# Fitting a minibinder to a polysaccharide deacetylase

How can a small helical protein cover a patch of tryptophans, leucines and proline while accommodating the charged and polar groups at its rim? This site, on a polysaccharide deacetylase family protein from Bacteroidota, poses that problem for a 65-residue minibinder. All structures and binding effects here are model predictions, and experiments might show otherwise.

Target sequence: MKTGIEKQIFLTFDDGPTPEITTQVLLLLKEFQVKATFFCLGKNVETHPEIFREIIEQGHVAGNHTYSHPNGWKTSDKIYLDDIDKASQFIKSKLFRPPYGKISPLQWLYLRKKYRIALWTCLSKDYSEKLSNNKIFSRIVKATHPGAIIVFHDSKKAWQKLKNVLPEYLEYLKSENYKCLPLKND

Starting binder: MSLREIIKKYFEEMLEAFKESENPQEKKMLARLMKQFLKKYPEYFGDEAEELLELLEEFEDEDDQ

Predicted complex (target, then binder):
């Protein structure tokens, strides 16, 4: 049994890097002196290698989020796995997160031999057009506990919610003495 | 190794990962994967299939994207 309870939380960002948006997220994380994990699309890293380099140089961790964001339930196992291998040319990481959290049994069996498959404890829904900023904030606050893994998206679709919610959430985590760490990449 | 032995070996790997996981979403994902094997190859698991399906029902997916 571990002694004490450490207040650690893992903030994760899917679908980047995205010009301006990922850069603003990085600036905010730096201002709060926190580290996070970015599950990047290979196509976006290929197009924006300079932003990807900033993620790594600022001490964050990157993970493989496929090259083109295929749905594992709607894509043949070979095409799905080839897409991930293509992304690995741009993203050197032991971390993988399946788009939509959707993976087939054979995809899982193959991928677990090469990757630590990282799901989450809370999906923020920062991409939602239905949820207000306050409802998204309340959702992630209710899901906050030691060891939580929260999913955000550094994408155009999520930015209007993310830009307002993330600063408030970082203030909340600071007030609650949470340490924000990247997922282990080993 | 027979197909039956391969499928049961793969199922055991999923079950071990399931038991070791402390992440509710990961447990739900693994439960879904194991249910797919049990439903696709019921003859490989025999009477165990119904017992395992009952245990895995506690980890039902809620479709909340």
């Amino acid at each position: 049994m571990k002694t004490g309870i450490e207040k650690q939380i893992f903030l994760t960002f899917d679908d980047g890097p995205t010009p301006e948006i990922t850069t603003q997220v990085l600036l905010l994380l730096k201002e709060f002196q926190v580290k996070a994990t970015f599950f990047c699309l290979g196509k976006n890293v290929e197009t924006h290698p300079e932003i990807f380099r900033e993620i790594i140089e600022q001490g964050h961790v990157a993970g493989n989020h496929t090259y083109s964001h295929p749905n594992g339930w709607k894509t043949s196992d070979k095409i799905y796995l080839d897409d991930i291998d293509k992304a690995s040319q741009f993203i050197k990481s032991k971390l993988f997160r399946p788009p939509y959290g959707k993976i087939s049994p054979l995809q899982w069996l193959y991928l677990r031999k090469k990757y630590r498959i990282a799901l989450w404890t809370c999906l923020s829904k920062d991409y939602s057009e239905k949820l207000s900023n306050n409802k998204i904030f309340s959702r992630i606050v209710k899901a906050t506990h030691p060891g939580a893994i929260i999913v955000f998206h550094d994408s155009k679709k999520a930015w209007q919610k993310l830009k307002n919610v993330l600063p408030e959430y970082l203030e909340y985590l600071k007030s609650e003495n949470y340490k924000c760490l990247p997922l282990k990449n080993d | 190794m027979s197909l039956r032995e391969i499928i049961k070996k793969y199922f055991e790997e999923m079950l071990e990962a399931f038991k070791e996981s402390e992440n509710p979403q990961e447990k739900k994902m693994l439960a879904r994967l194991m249910k797919q094997f049990l439903k696709k190859y019921p003859e490989y698991f025999g009477d165990e299939a119904e017992e395992l399906l009952e245990l895995l029902e506690e980890f039902e997916d809620e479709d909340d994207q």

Binder helices 1 and 2 meet the target's P105, W108 and L109, while their connecting loop reaches its W120. Each mutant is made from, and compared with, the baseline: the best design so far.

## The patch around P105 and W108

Problem: How does L33W affect the binder's recognition of the target?

Solution: Predicted recognition looks essentially the same. In helix 2, tryptophan touches the target's I103, S104, P105 and W108, just as leucine does. However, binder M14 and Q36 lose the target's P105, and binder M29 loses its I103, so the larger ring may displace its neighbours. The baseline stays.

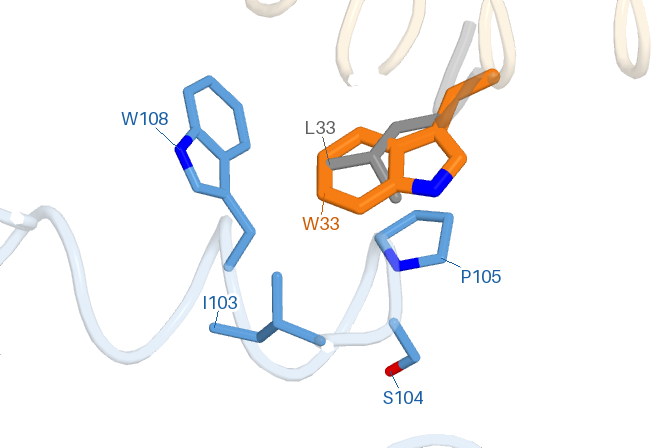
L33W beside target I103, S104, P105 and W108, with the old side chain gray, the new one orange and target residues blue. The close-ups each come from a single predicted structure, whose polar contacts are dashed; the text follows the consensus of the predictions, so the two can differ.

Problem: What does L30A+D64E do to target engagement?

Solution: Engagement is predicted to weaken, and the mutant cannot be placed reliably. L30 in helix 2 rests against the target's W108, whereas D64 in helix 3 only grazes its L123. Losing leucine's hydrophobic bulk is the likelier cause, though neither change is tested alone.

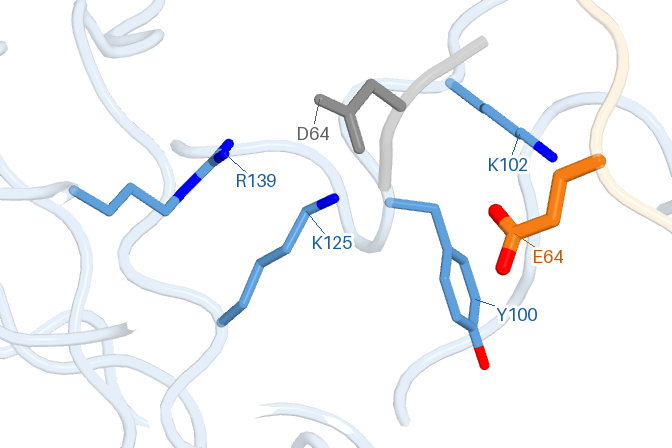
D64E, overlaid on the baseline's pose, with target Y100, K102, K125 and R139.

Problem: Is N23R+L33E likely to gain or lose affinity?

Solution: It is likely to lose a great deal, and no dependable binding arrangement emerges. In the baseline, the binder's loop residue N23 hydrogen-bonds to the backbone of target W120, and L33 sits on the central hydrophobic patch. Burying glutamate there would be costly, though arginine may also disturb the loop.

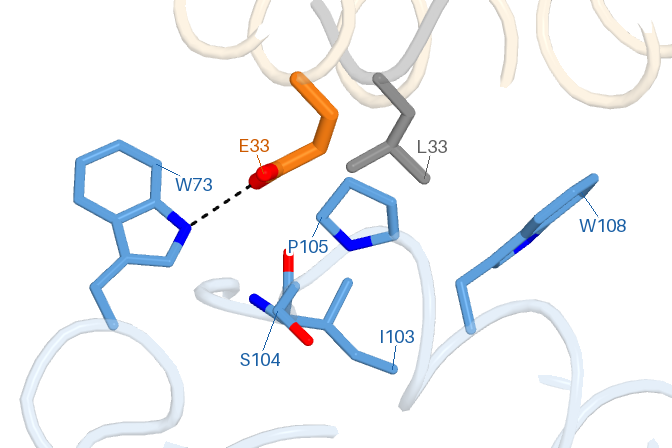
L33E with target W73, I103, S104, P105 and W108.

Problem: What happens to recognition with Q36G?

Solution: Predicted recognition suffers, and the binder's position becomes uncertain. Q36 lies against the target's P105. Glycine removes that side chain and makes the backbone more flexible, which may loosen helix 2.

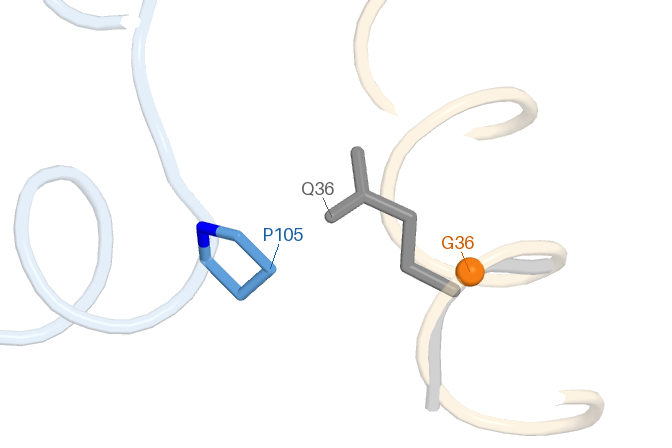
Q36G, superimposed on the baseline's pose, beside target P105.

Problem: What follows for engagement from M14Y+E26G?

Solution: Predicted engagement is much weaker, with no trustworthy pose. In helix 1, flexible M14 fits against the target's P105, W108 and L109, where a rigid tyrosine ring may not. E26 only brushes target I117 and L119, but glycine could destabilise the start of helix 2. Either change could be responsible.

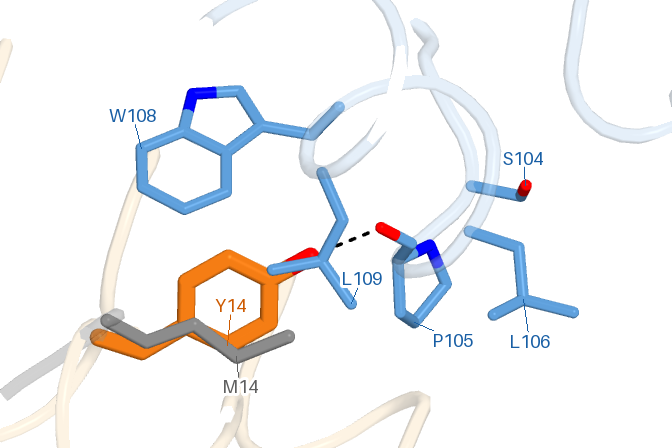
M14Y with target S104, P105, L106, W108 and L109.

Problem: Does Q36A gain or lose affinity?

Solution: Likely neither; predicted affinity holds, and the baseline stays. Alanine only just reaches the target's P105, so glutamine's fuller contact seems dispensable. Since alanine favors helices, the earlier glycine result probably reflects backbone flexibility more than lost packing.

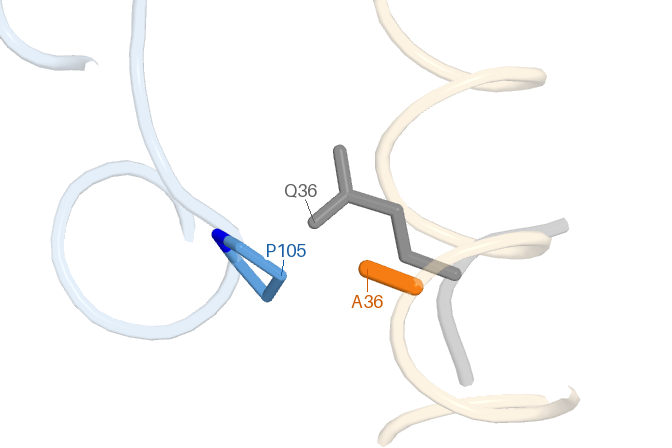
Q36A beside target P105.

## Helix 3, behind the interface

Problem: How does L56V affect recognition?

Solution: Predicted recognition improves greatly, and this mutant becomes the baseline. Neither leucine nor valine at this helix 3 position keeps contact with the target, and binder M14 loses its contact with target P105. The contacts do not explain the gain; perhaps the smaller side chain lets the binder's helices settle differently.

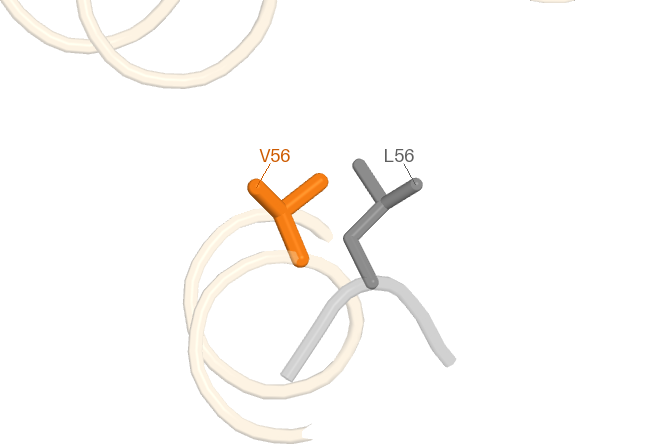
L56V, with no target residue near enough to draw.

Problem: What is the consequence of E54K for engagement?

Solution: Probably no change in predicted engagement, so the baseline keeps E54. Neither side chain has a lasting contact with the target, which may be why this helix 3 position tolerates a charge reversal.

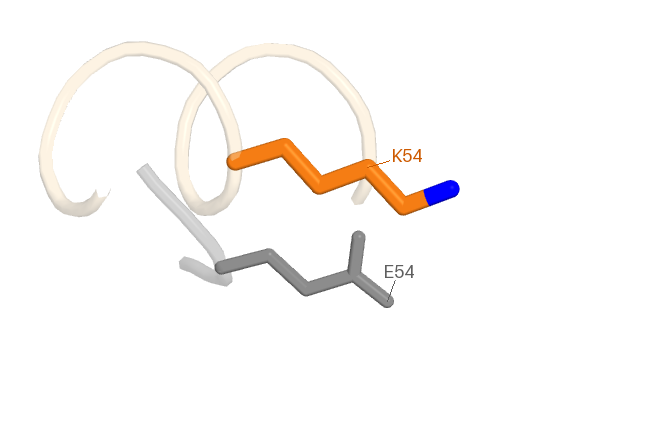
E54K, with no target residue within drawing range.

## The rim, from W120 to P105

Problem: Is Q25A likely to gain or lose affinity?

Solution: It is predicted to lose heavily. Q25, early in helix 2, lies against the target's W120, but so does alanine, so the contacts alone do not account for the loss. Glutamine's longer side chain plausibly covers the indole ring in a way a methyl group cannot.

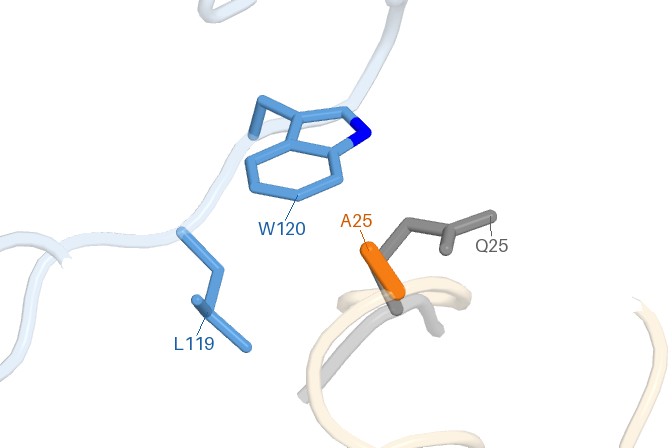
Q25A with target L119 and W120.

Problem: How does recognition respond to Y10N+N23M?

Solution: Predicted recognition improves, and both changes enter the baseline. In helix 1, asparagine keeps tyrosine's contact with the target's L109. In the loop, N23 by now only skims target W120 and T121, whereas methionine settles against L119 and W120. A flexible nonpolar chain suits those residues and may supply the gain, but Y10N could contribute too.

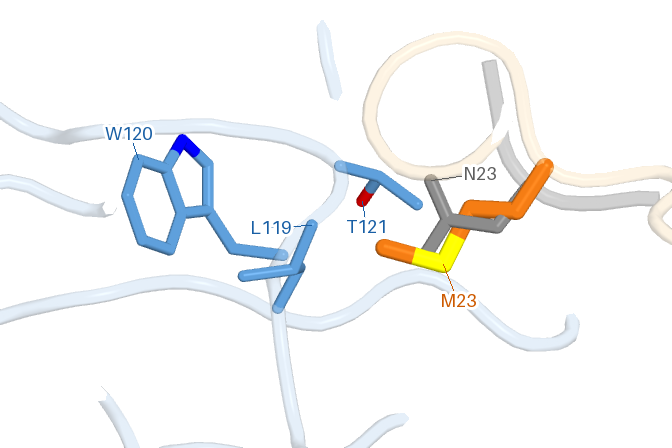
N23M with target L119, W120 and T121.

Problem: What does N10S+E26K do to engagement?

Solution: Engagement is predicted to fall sharply, leaving the binder without a reliable placement. Serine shortens a side chain that touches the target's L109. Lysine reverses the charge of E26, which only grazes target L119 but may suit a target rich in lysine and arginine. The two effects cannot be separated.

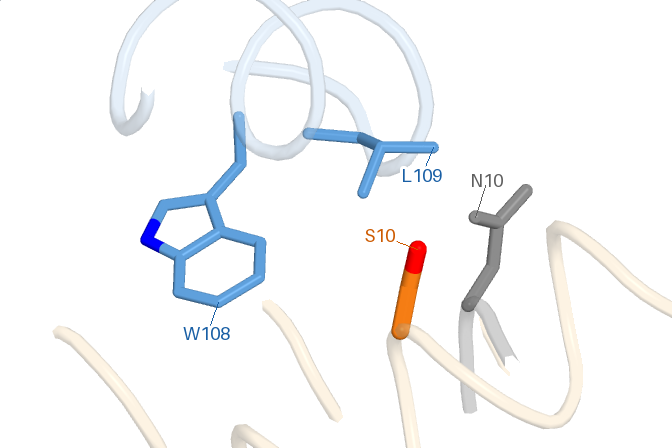
N10S with target W108 and L109.

Problem: Does Q36M+D61K gain or lose affinity?

Solution: It is likely to gain, and it becomes the baseline. Methionine keeps glutamine's contact with the target's P105, offering that nonpolar ring a better chemical match. Position 61 in helix 3 has no persistent target contact before or after, yet L56V shows that such positions can matter, so credit remains with the pair.

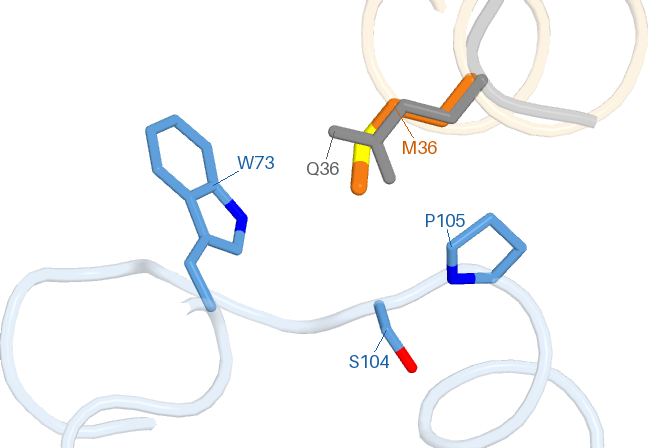
Q36M with target W73, S104 and P105.

Problem: How does Q25A+Y41F affect recognition?

Solution: Predicted recognition suffers. Glutamine's contact with target W120 gives way to alanine's faint touch on L119 and W120. Binder loop position 41 makes no sustained target contact with either ring. Given its earlier result alone, Q25A is the probable cause.

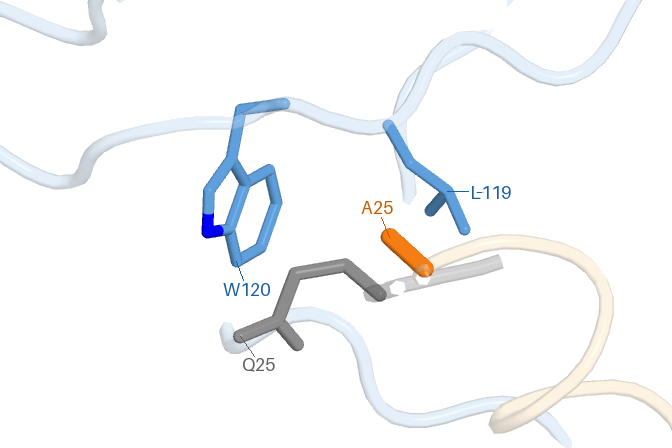
Q25A beside target L119 and W120.

## Helix 1 against L109 and R112

Problem: What follows for engagement from N10D+E13M?

Solution: Predicted engagement is about the same, and the baseline stays. Aspartate, like asparagine, touches the target's L109. E13 lies along target W108, L109 and R112 and forms a salt bridge with R112, while methionine retains only L109. The bridge therefore looks dispensable here, although the new negative charge at position 10 might compensate.

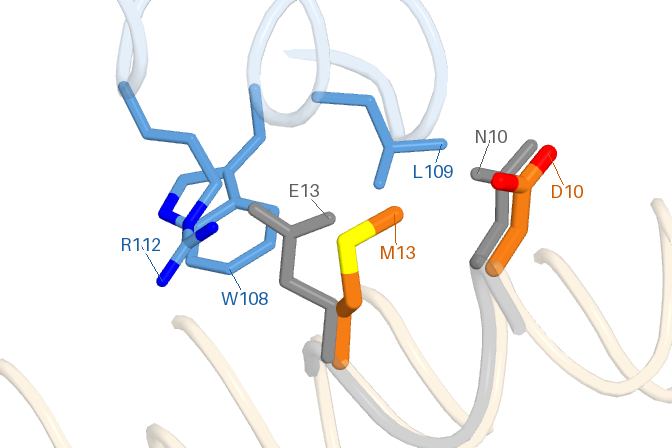
N10D+E13M with target W108, L109 and R112.

Problem: Is E13W+R32M likely to gain or lose affinity?

Solution: It is likely to lose affinity. Tryptophan gives up the salt bridge and makes only glancing contact with target W108, L109 and R112. In helix 2, methionine still meets the target's W73 but lacks arginine's capacity for a cation–π interaction. Since the previous mutant tolerates losing the bridge, poor tryptophan fit or the loss of arginine may matter more.

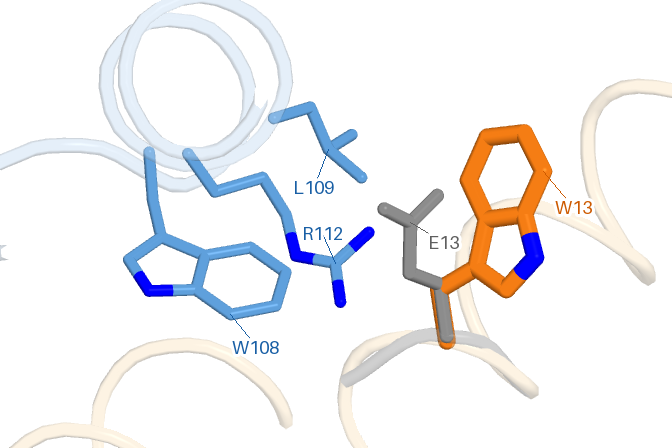
E13W with target W108, L109 and R112.

Problem: What happens to recognition with N10Y+E26R?

Solution: Predicted recognition suffers badly, and the bound arrangement is uncertain. Tyrosine replaces the asparagine touching target L109, and arginine replaces a glutamate at the edge of target I117 and L119. Earlier baselines accommodate Y10, so suspicion falls on E26R. Every mutant replacing E26 fares much worse, though each carries a second change.

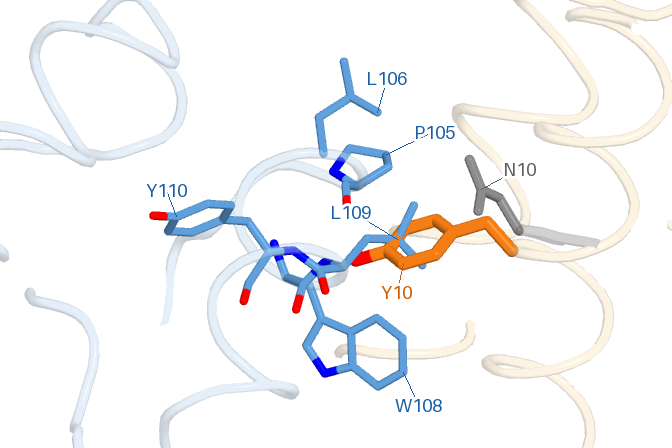
N10Y, overlaid on the baseline's pose, with target P105, L106, W108, L109 and Y110.

## What the target wants

The best design is Y10N+N23M+Q36M+L56V+D61K. Its predicted binding is far better than the starting binder's, and its interface is modelled with confidence.

Final binder: MSLREIIKKNFEEMLEAFKESEMPQEKKMLARLMKMFLKKYPEYFGDEAEELLELVEEFEKEDDQ

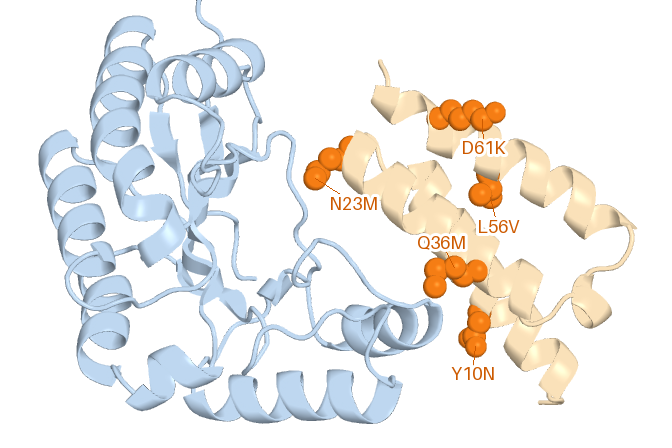
The final complex, with the target pale blue, the binder pale orange and side chains that differ from the start as orange spheres.

The predictions favor a nonpolar centre. Binder M14, A17, L30 and L33 surround the target's W108; L33, M36 and F37 cover its P105; and M29 meets its I103 and L119. Tryptophan at 33 brings no advantage, and position 36 accepts glutamine or alanine, with methionine appearing in an improved pair.

At the rim, they favor keeping Q25 against target W120, with methionine at 23 reaching target L119, W120 and T121. Binder R32 rests on target W73, and E13 pairs with target R112, although that salt bridge appears replaceable. Position 10 accommodates asparagine, aspartate or tyrosine against target L109, depending on the background. Away from the interface, valine is clearly preferred to leucine at 56.

The clearest changes to avoid are Q25A and Q36G, each unfavorable alone in the predictions. Paired changes also argue, less directly, against replacing E26, shrinking L30, putting a charge at 33, or placing large aromatic rings at 13 or 14.